The starting design was a 116-residue nanobody set against a largely helical face of the PTS lactose/cellobiose transporter subunit IIA. All structures and outcomes here reflect a prediction model's reading of the interface, and none was measured.

Target sequence: MELETIIFELISQAGNAKSMMFEALDEIKSGHIEKSRQIMKEASTELNKAHNAQTKLIQSEINGDKVDVSLLLIHAQDHLMSAVQTEDMIQILIEQQSQINELKKGRE

Starting nanobody: QLQLVESGGGLVQAGGSMRLSCAASGSISNDETGWHRQAPGKQRELVAAILGDRTGYDDSVKGRFTISRDNTKNTVYLQMNSLKVEDTAVYYCARQDEEGDGFLYWGQGTQVTVSS

Here is the predicted structure of the unmutated complex.
Amino acid sequence: MELETIIFELISQAGNAKSMMFEALDEIKSGHIEKSRQIMKEASTELNKAHNAQTKLIQSEINGDKVDVSLLLIHAQDHLMSAVQTEDMIQILIEQQSQINELKKGRE
Amino acid sequence: QLQLVESGGGLVQAGGSMRLSCAASGSISNDETGWHRQAPGKQRELVAAILGDRTGYDDSVKGRFTISRDNTKNTVYLQMNSLKVEDTAVYYCARQDEEGDGFLYWGQGTQVTVSS
Repeated sequence: MELETIIFELISQAGNAKSMMFEALDEIKSGHIEKSRQIMKEASTELNKAHNAQTKLIQSEINGDKVDVSLLLIHAQDHLMSAVQTEDMIQILIEQQSQINELKKGRE
Repeated sequence: QLQLVESGGGLVQAGGSMRLSCAASGSISNDETGWHRQAPGKQRELVAAILGDRTGYDDSVKGRFTISRDNTKNTVYLQMNSLKVEDTAVYYCARQDEEGDGFLYWGQGTQVTVSS
């Protein structure tokens, strides 16, 4: 198991989840609330893969394998935390967009 | 609009060699690039990655595959040697837009078929 592949997987899973979250926001802007919710569920699943990869690193170190802390690993953690915060913010925006969509029905 | 395009795939006999290319049509840097593959009925898996000056490989391809880049063309390569039937898959490149939106961008994939 090479550290560089684990780091790239963390970064890539976080970035993929972010892309899905913005896709979900676009879907509810188009009125597709159920598709938006499904994409957000898929994005959360992608973030869970990143957390599982991080957990494997922690478990490896506990079991006596040396895991070097590096600027690249810290960088990967920054991507993961950014995606986690993006998930929270997008969920709020989806809720607000749902209310905007309802208000537009009343005026159009 | 697709920002990454893979090329170089095709049919090759076992033991042969092939080089895949991943070119960007936009400004996405190649500093965080991964090559993935997906065989029929299996999940997509990372086989090789670039992280700045470092490279890493999956154990199944280490010693046979080499990831490299040409920064003058913003292109990343996967040199595949000693190919096995088990390497048959659609190969995808992905790049993290580190200095942009933080998204992962994928190409459409290129088929590699290794015949016995």

Numbering runs sequentially along each chain, without an antibody scheme. Framework L46 and CDR2 residues A49 and L51 gathered around target F8, while binder R54 and K62 formed salt bridges with target E4 and E2, respectively. E32 in CDR1 and Q96 in CDR3 both rested on target I11. Further along CDR3, E98 hydrogen-bonded to target H75 and H79, F103 lay against target K18, S19 and F22, and L104 covered target S12, G15 and N16.

## Round 1: E32W

The CDR1 substitution E32W was predicted to be neutral. Tryptophan kept the contact with target I11 and exchanged the hydrogen bond to H75 for one to the backbone of F8, also packing against F8 and S12. Elsewhere, the framework gained hydrogen bonds while binder L46 and L51 lost some packing. The gains and losses may have cancelled, and the starting design remained the current lead.

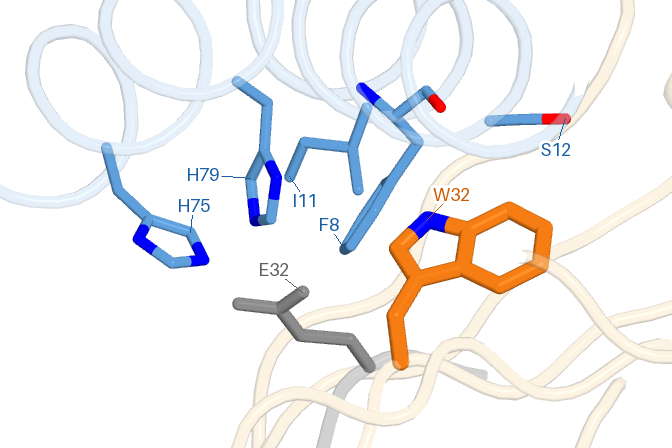
E32W near target F8, I11, S12, H75 and H79, with the old side chain in gray, the new one in orange and target residues in blue. Here and below, any dashes link polar atoms that lie close in one sampled model; the discussion ignores those that don't recur across predictions.

## Round 2: E32D and F103L

Combining E32D with F103L in CDR3 left predicted binding unchanged. The shorter acid still hydrogen-bonded to target H75 but leaned on F8 instead of I11. Leucine retained target K18 and F22 while giving up S19, suggesting that an aliphatic side chain could do much of the ring's work. Neither substitution was kept.

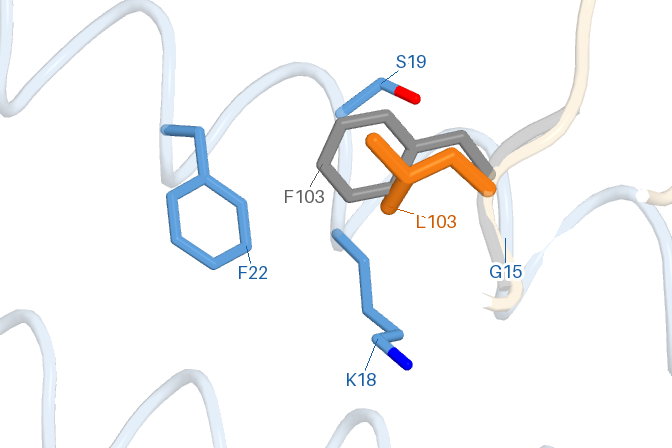
F103L beside target G15, K18, S19 and F22.

## Round 3: G34N and G102D

G34N in CDR1 with G102D in CDR3 came out behind in the prediction and was dropped. Binder G34 had only grazed target F8, as G102 had target G15 and K18. The variant could not be placed reliably, so no new contacts explain the result. Polar side chains may have crowded the interface or altered the loops, but neither substitution can be singled out.

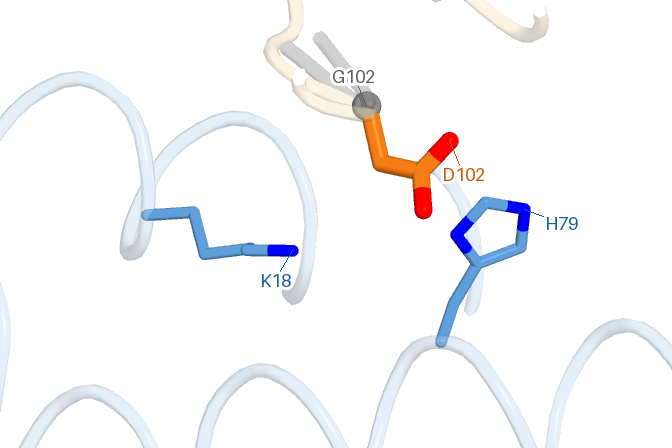
G102D with target K18 and H79.

## Round 4: E99A

E99A scored level with the current lead and was not retained. Neither glutamate nor alanine at this CDR3 position made a persistent contact with the target, so the charge appeared to matter little to the interface.

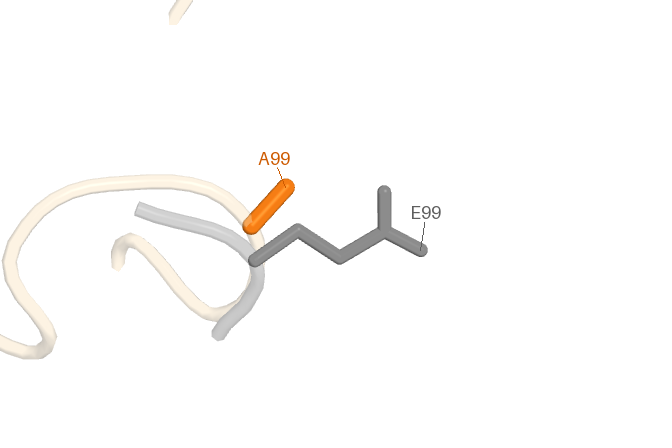
E99A, with no target residue near enough to be drawn.

## Round 5: G34I

Predicted binding was unchanged by G34I. Where glycine had brushed target F8, isoleucine packed against S12. Binder H36 and the Y57 backbone gained hydrogen bonds to target S12 and T5, respectively, while binder L46 and L51 lost some packing. Position 34 evidently had room for a branched hydrophobic side chain, but the starting design stayed in place.

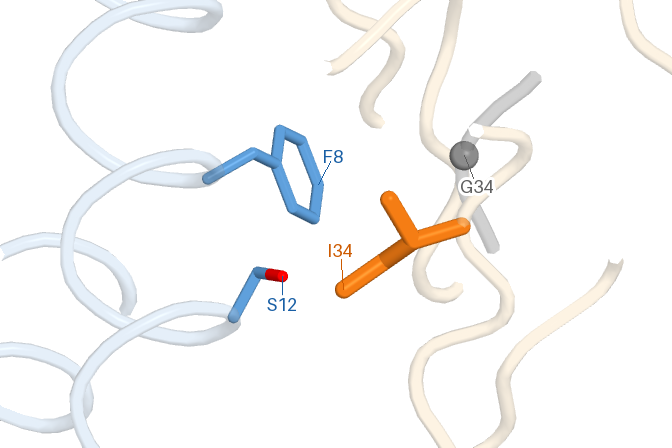
G34I next to target F8 and S12.

## Round 6: G56Y

The CDR2 substitution G56Y underperformed in silico and was set aside. Glycine had made only glancing contact with target E2, E4 and T5, whereas tyrosine lay against T5 and F8. Despite some gains elsewhere, binder L46 lost target T5 and E9, and binder E32 lost its hydrogen bond to target H75. The ring may have made room for itself at the expense of existing interactions.

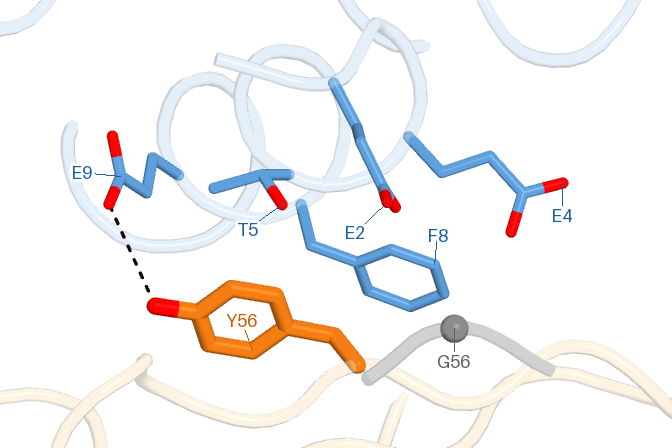
G56Y among target E2, E4, T5, F8 and E9.

## Round 7: E32M

E32M came out ahead in the prediction and became the current lead. Methionine gave up the hydrogen bond to target H75 and extended its packing from I11 to F8 and S12. An uncharged side chain less bulky than tryptophan plausibly suited this largely hydrophobic patch.

Binder Q43 and the Y57 backbone also gained hydrogen bonds to target K49 and T5, respectively, while binder L46 and L51 shed some packing. The new arrangement left binder D58 close to target E9, another negative charge.

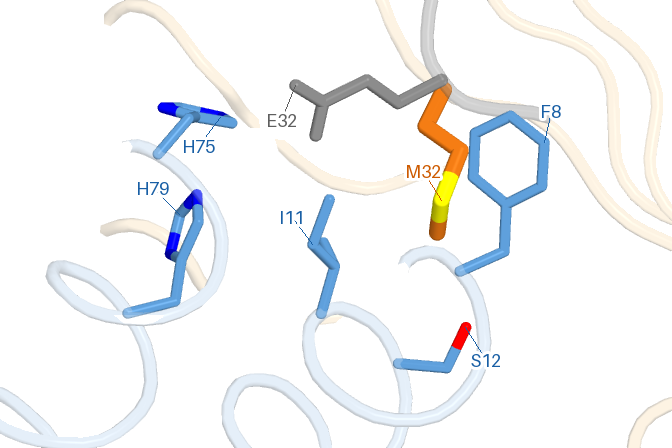
E32M with target F8, I11, S12, H75 and H79.

## Round 8: E98D and L104E

The CDR3 pair E98D and L104E scored far below the current lead and was discarded. Binder E98 had bridged target H75 and H79. Binder L104 had covered target S12, G15 and N16, with its backbone hydrogen-bonded to S19 and to the G15 backbone. No dependable pose emerged for the variant. A shorter reach toward the histidines or a charge buried against the helix could each have been costly.

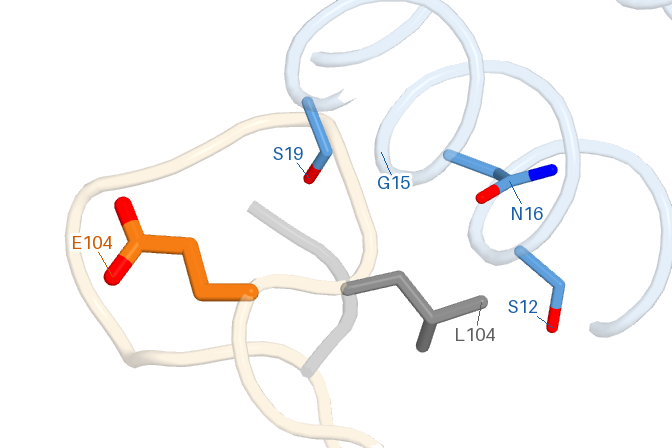
L104E, laid onto the earlier design's pose, with target S12, G15, N16 and S19.

## Round 9: M32T

M32T was predicted to be neutral, so methionine stayed. Threonine lost target S12 but still packed against F8 and I11. Its parity with methionine suggested that position 32 needed an uncharged side chain of moderate size on that hydrophobic pair more than it needed length.

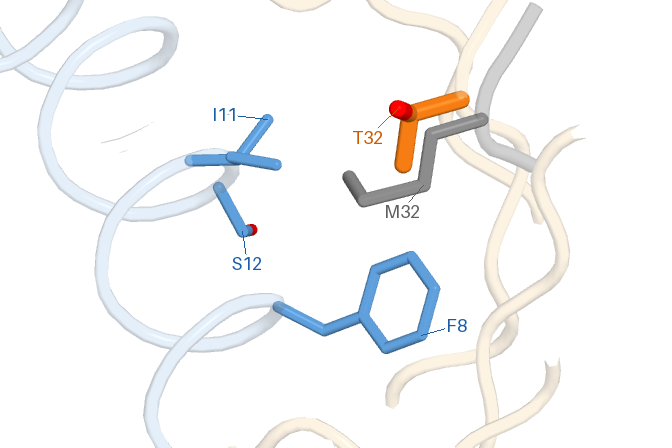
M32T against target F8, I11 and S12.

## Round 10: Q96Y

With Q96Y in CDR3, predicted binding was about the same, and the substitution was not adopted. Tyrosine reproduced glutamine's packing on target I11 and H79 and its hydrogen bond to H79, and also reached G15. The binder's D101 backbone lost a hydrogen bond to target K18. An aromatic ring therefore fitted here, although this one brought no net gain.

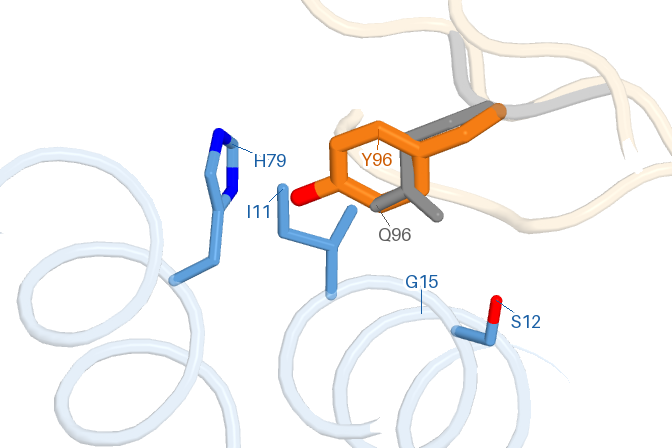
Q96Y near target I11, S12, G15 and H79.

## Round 11: A49I and L104N

A49I in CDR2 together with L104N was predicted to be strongly deleterious and was not kept. Binder A49 had sat against target F8, and binder L104 along the helix around target G15. The variant had no reliable placement. Isoleucine may have crowded F8, or asparagine may have been too polar to replace leucine, and the pairing left both possibilities open.

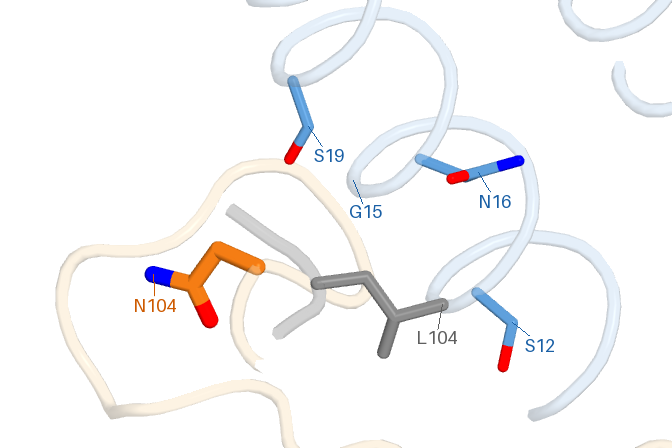
L104N, superimposed on the earlier design's pose, beside target S12, G15, N16 and S19.

## Round 12: F103P

F103P reduced predicted binding, and phenylalanine was retained. Proline still met target K18 and S19 but no longer reached F22. Further along the loop, binder Q96 lost its packing on target H79, and binder E98 lost its hold on target H75. Both the missing hydrophobic contact and proline's constraint on the CDR3 backbone may have contributed.

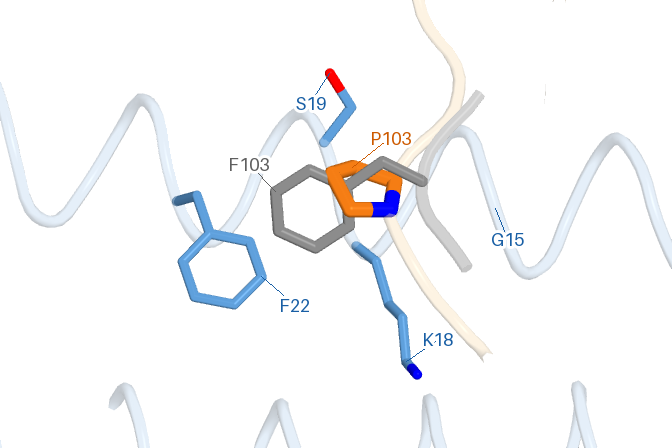
F103P with target G15, K18, S19 and F22.

## Round 13: D58T and Q96T

D58T in CDR2 with Q96T outperformed the current lead in silico, and both were carried forward alongside M32. T58 only skimmed target T5, but it removed the negative charge beside target E9. T96 kept target I11 while losing glutamine's packing and hydrogen bond with H79, and binder F103 slipped off target S19. Relief of charge repulsion is a plausible explanation, although neither substitution was tested alone.

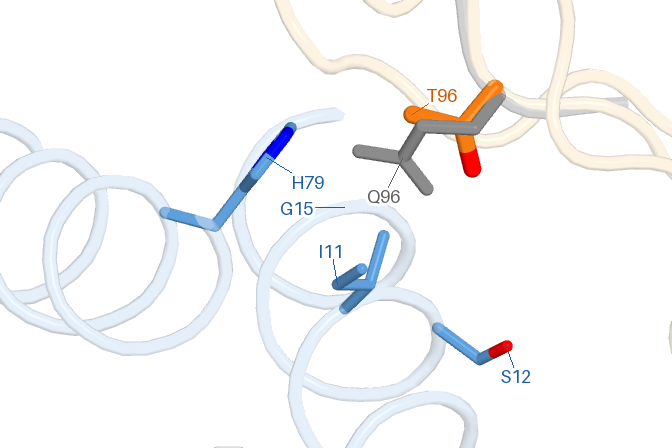
Q96T beside target I11, S12, G15 and H79.

## Round 14: G102L and L104Y

G102L with L104Y scored below the current lead and went no further. Leucine at 102 remained at the fringe of target G15 and K18, adding bulk without firm packing. Tyrosine at 104 still covered target S12, G15 and N16 but lost the backbone-to-backbone hydrogen bond with G15, and binder T96 came away from target I11. One or both larger side chains may have kept CDR3 from seating closely.

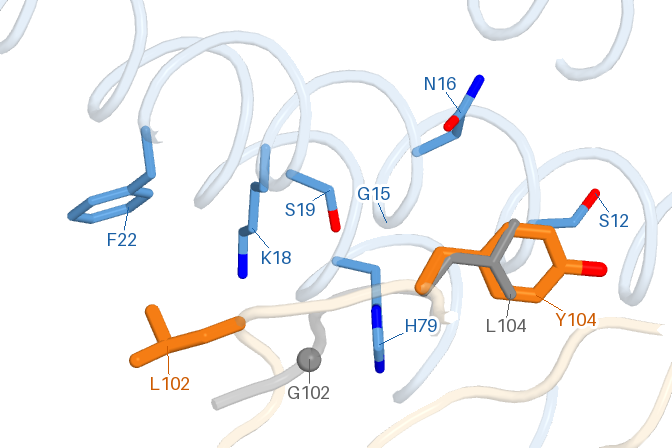
L104Y and G102L with target S12, G15, N16, K18, S19, F22 and H79.

## Round 15: E98H

E98H came out even in the prediction, and glutamate stayed. Histidine preserved the packing and hydrogen bond with target H75, while its backbone bonded to H75 and H79. Hydrogen bonding to this pair thus seemed more important than a negative charge.

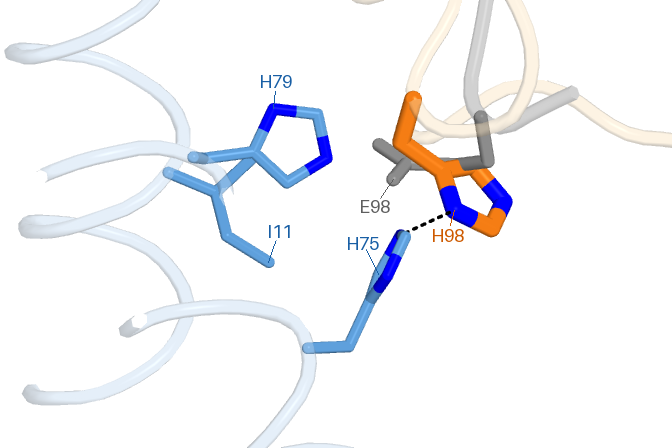
E98H near target I11, H75 and H79.

## Round 16: G56L and L104T

Predicted binding was sharply reduced by G56L with L104T, and the pair was rejected. Binder G56 had lightly touched target T5 and F8, and binder L104 had supplied packing and backbone hydrogen bonds around target G15. The variant's pose was too uncertain to interpret. Bulk at 56 or a short, polar, beta-branched residue at 104 could have been responsible.

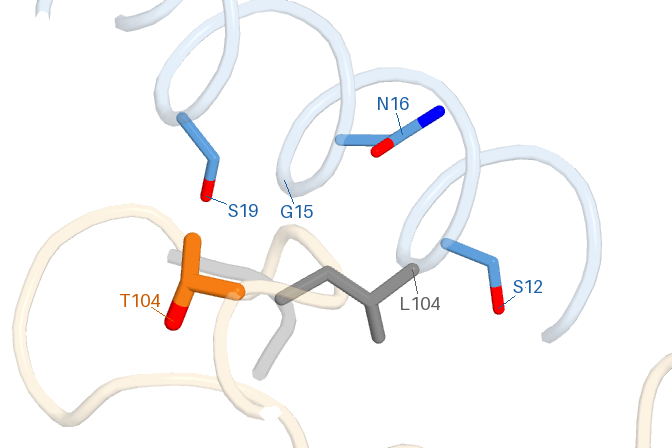
L104T, overlaid on the earlier design's pose, with target S12, G15, N16 and S19.

## Round 17: T96F

T96F was predicted to be beneficial and gave the new current lead. Threonine had reached only target I11, whereas phenylalanine spanned I11, G15 and H79. Binder F103 regained target S19, although the backbones of binder D101 and L104 lost their hydrogen bonds to target K18 and S19.

The ring probably filled the space over G15, which has no side chain. Tyrosine had reached the same residues without a gain, but it carried a hydroxyl and was compared with glutamine in an earlier design.

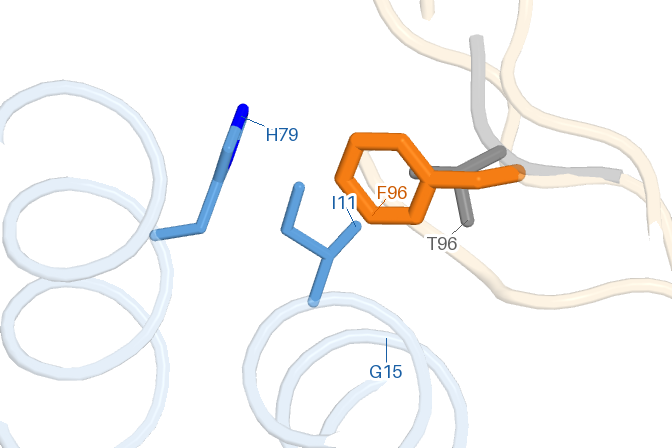
T96F against target I11, G15 and H79.

## Round 18: F96Q and F103L

F96Q with F103L came out behind in the prediction, so both phenylalanines stayed. Glutamine kept target I11 and hydrogen-bonded to its backbone and to H79, but lost the packing on G15 and H79. Leucine still met target K18, S19 and F22, and the binder's backbone hydrogen bonds to K18 and S19 returned. Because F103L had been tolerated in round 2, losing the ring at 96 was the likelier cause, though it was not isolated.

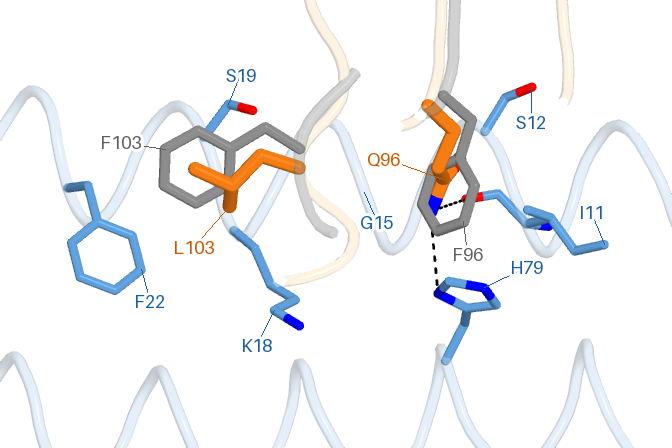
F103L and F96Q with target I11, S12, G15, K18, S19, F22 and H79.

## The final design and what the target favors

The best design was the one from round 17, carrying E32M, D58T and Q96F relative to the start. It scored far above the starting nanobody, and its interface was predicted with confidence.

Final nanobody: QLQLVESGGGLVQAGGSMRLSCAASGSISNDMTGWHRQAPGKQRELVAAILGDRTGYTDSVKGRFTISRDNTKNTVYLQMNSLKVEDTAVYYCARFDEEGDGFLYWGQGTQVTVSS

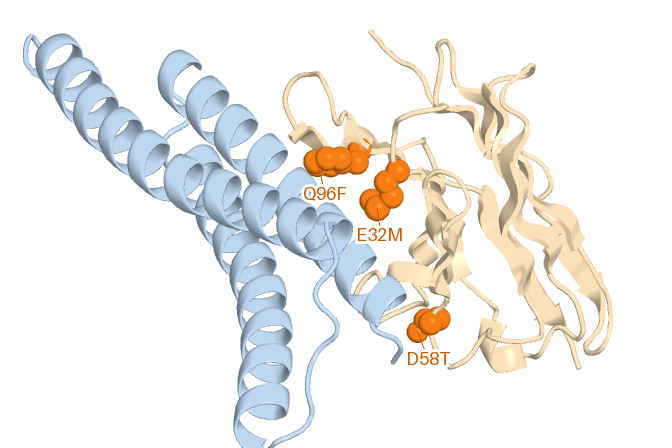
The whole final complex, with the target in pale blue, the binder in pale orange and side chains that differ from the start as orange spheres.

The predictions favored nonpolar cover along the target helix from F8 through I11 and G15 to F22. At binder position 32, that meant a moderately sized, uncharged residue such as methionine or threonine. At 96, phenylalanine was preferred to threonine. Position 103 appeared to need a hydrophobic side chain long enough to reach target F22. Leucine was the safest choice at 104, since every variant replacing it fell behind, though each also carried another substitution.

Around this core, binder L46, A49 and L51 enclosed target F8, and either glutamate or histidine at binder position 98 could engage target H75 and H79. The final model also kept the salt bridges from binder R54 and K62 to target E4 and E2, with hydrogen bonds from framework Q43 and W106 to target K49 and N16.

The predictions argued against proline at binder position 103 and bulk at 56. Less directly, the paired substitutions cautioned against an acid at 58 near target E9, polar or oversized residues at 104, and replacing binder G102. Extra hydrogen bonds alone did not reliably improve predicted binding, and the favored designs combined close hydrophobic packing with an undisturbed CDR3.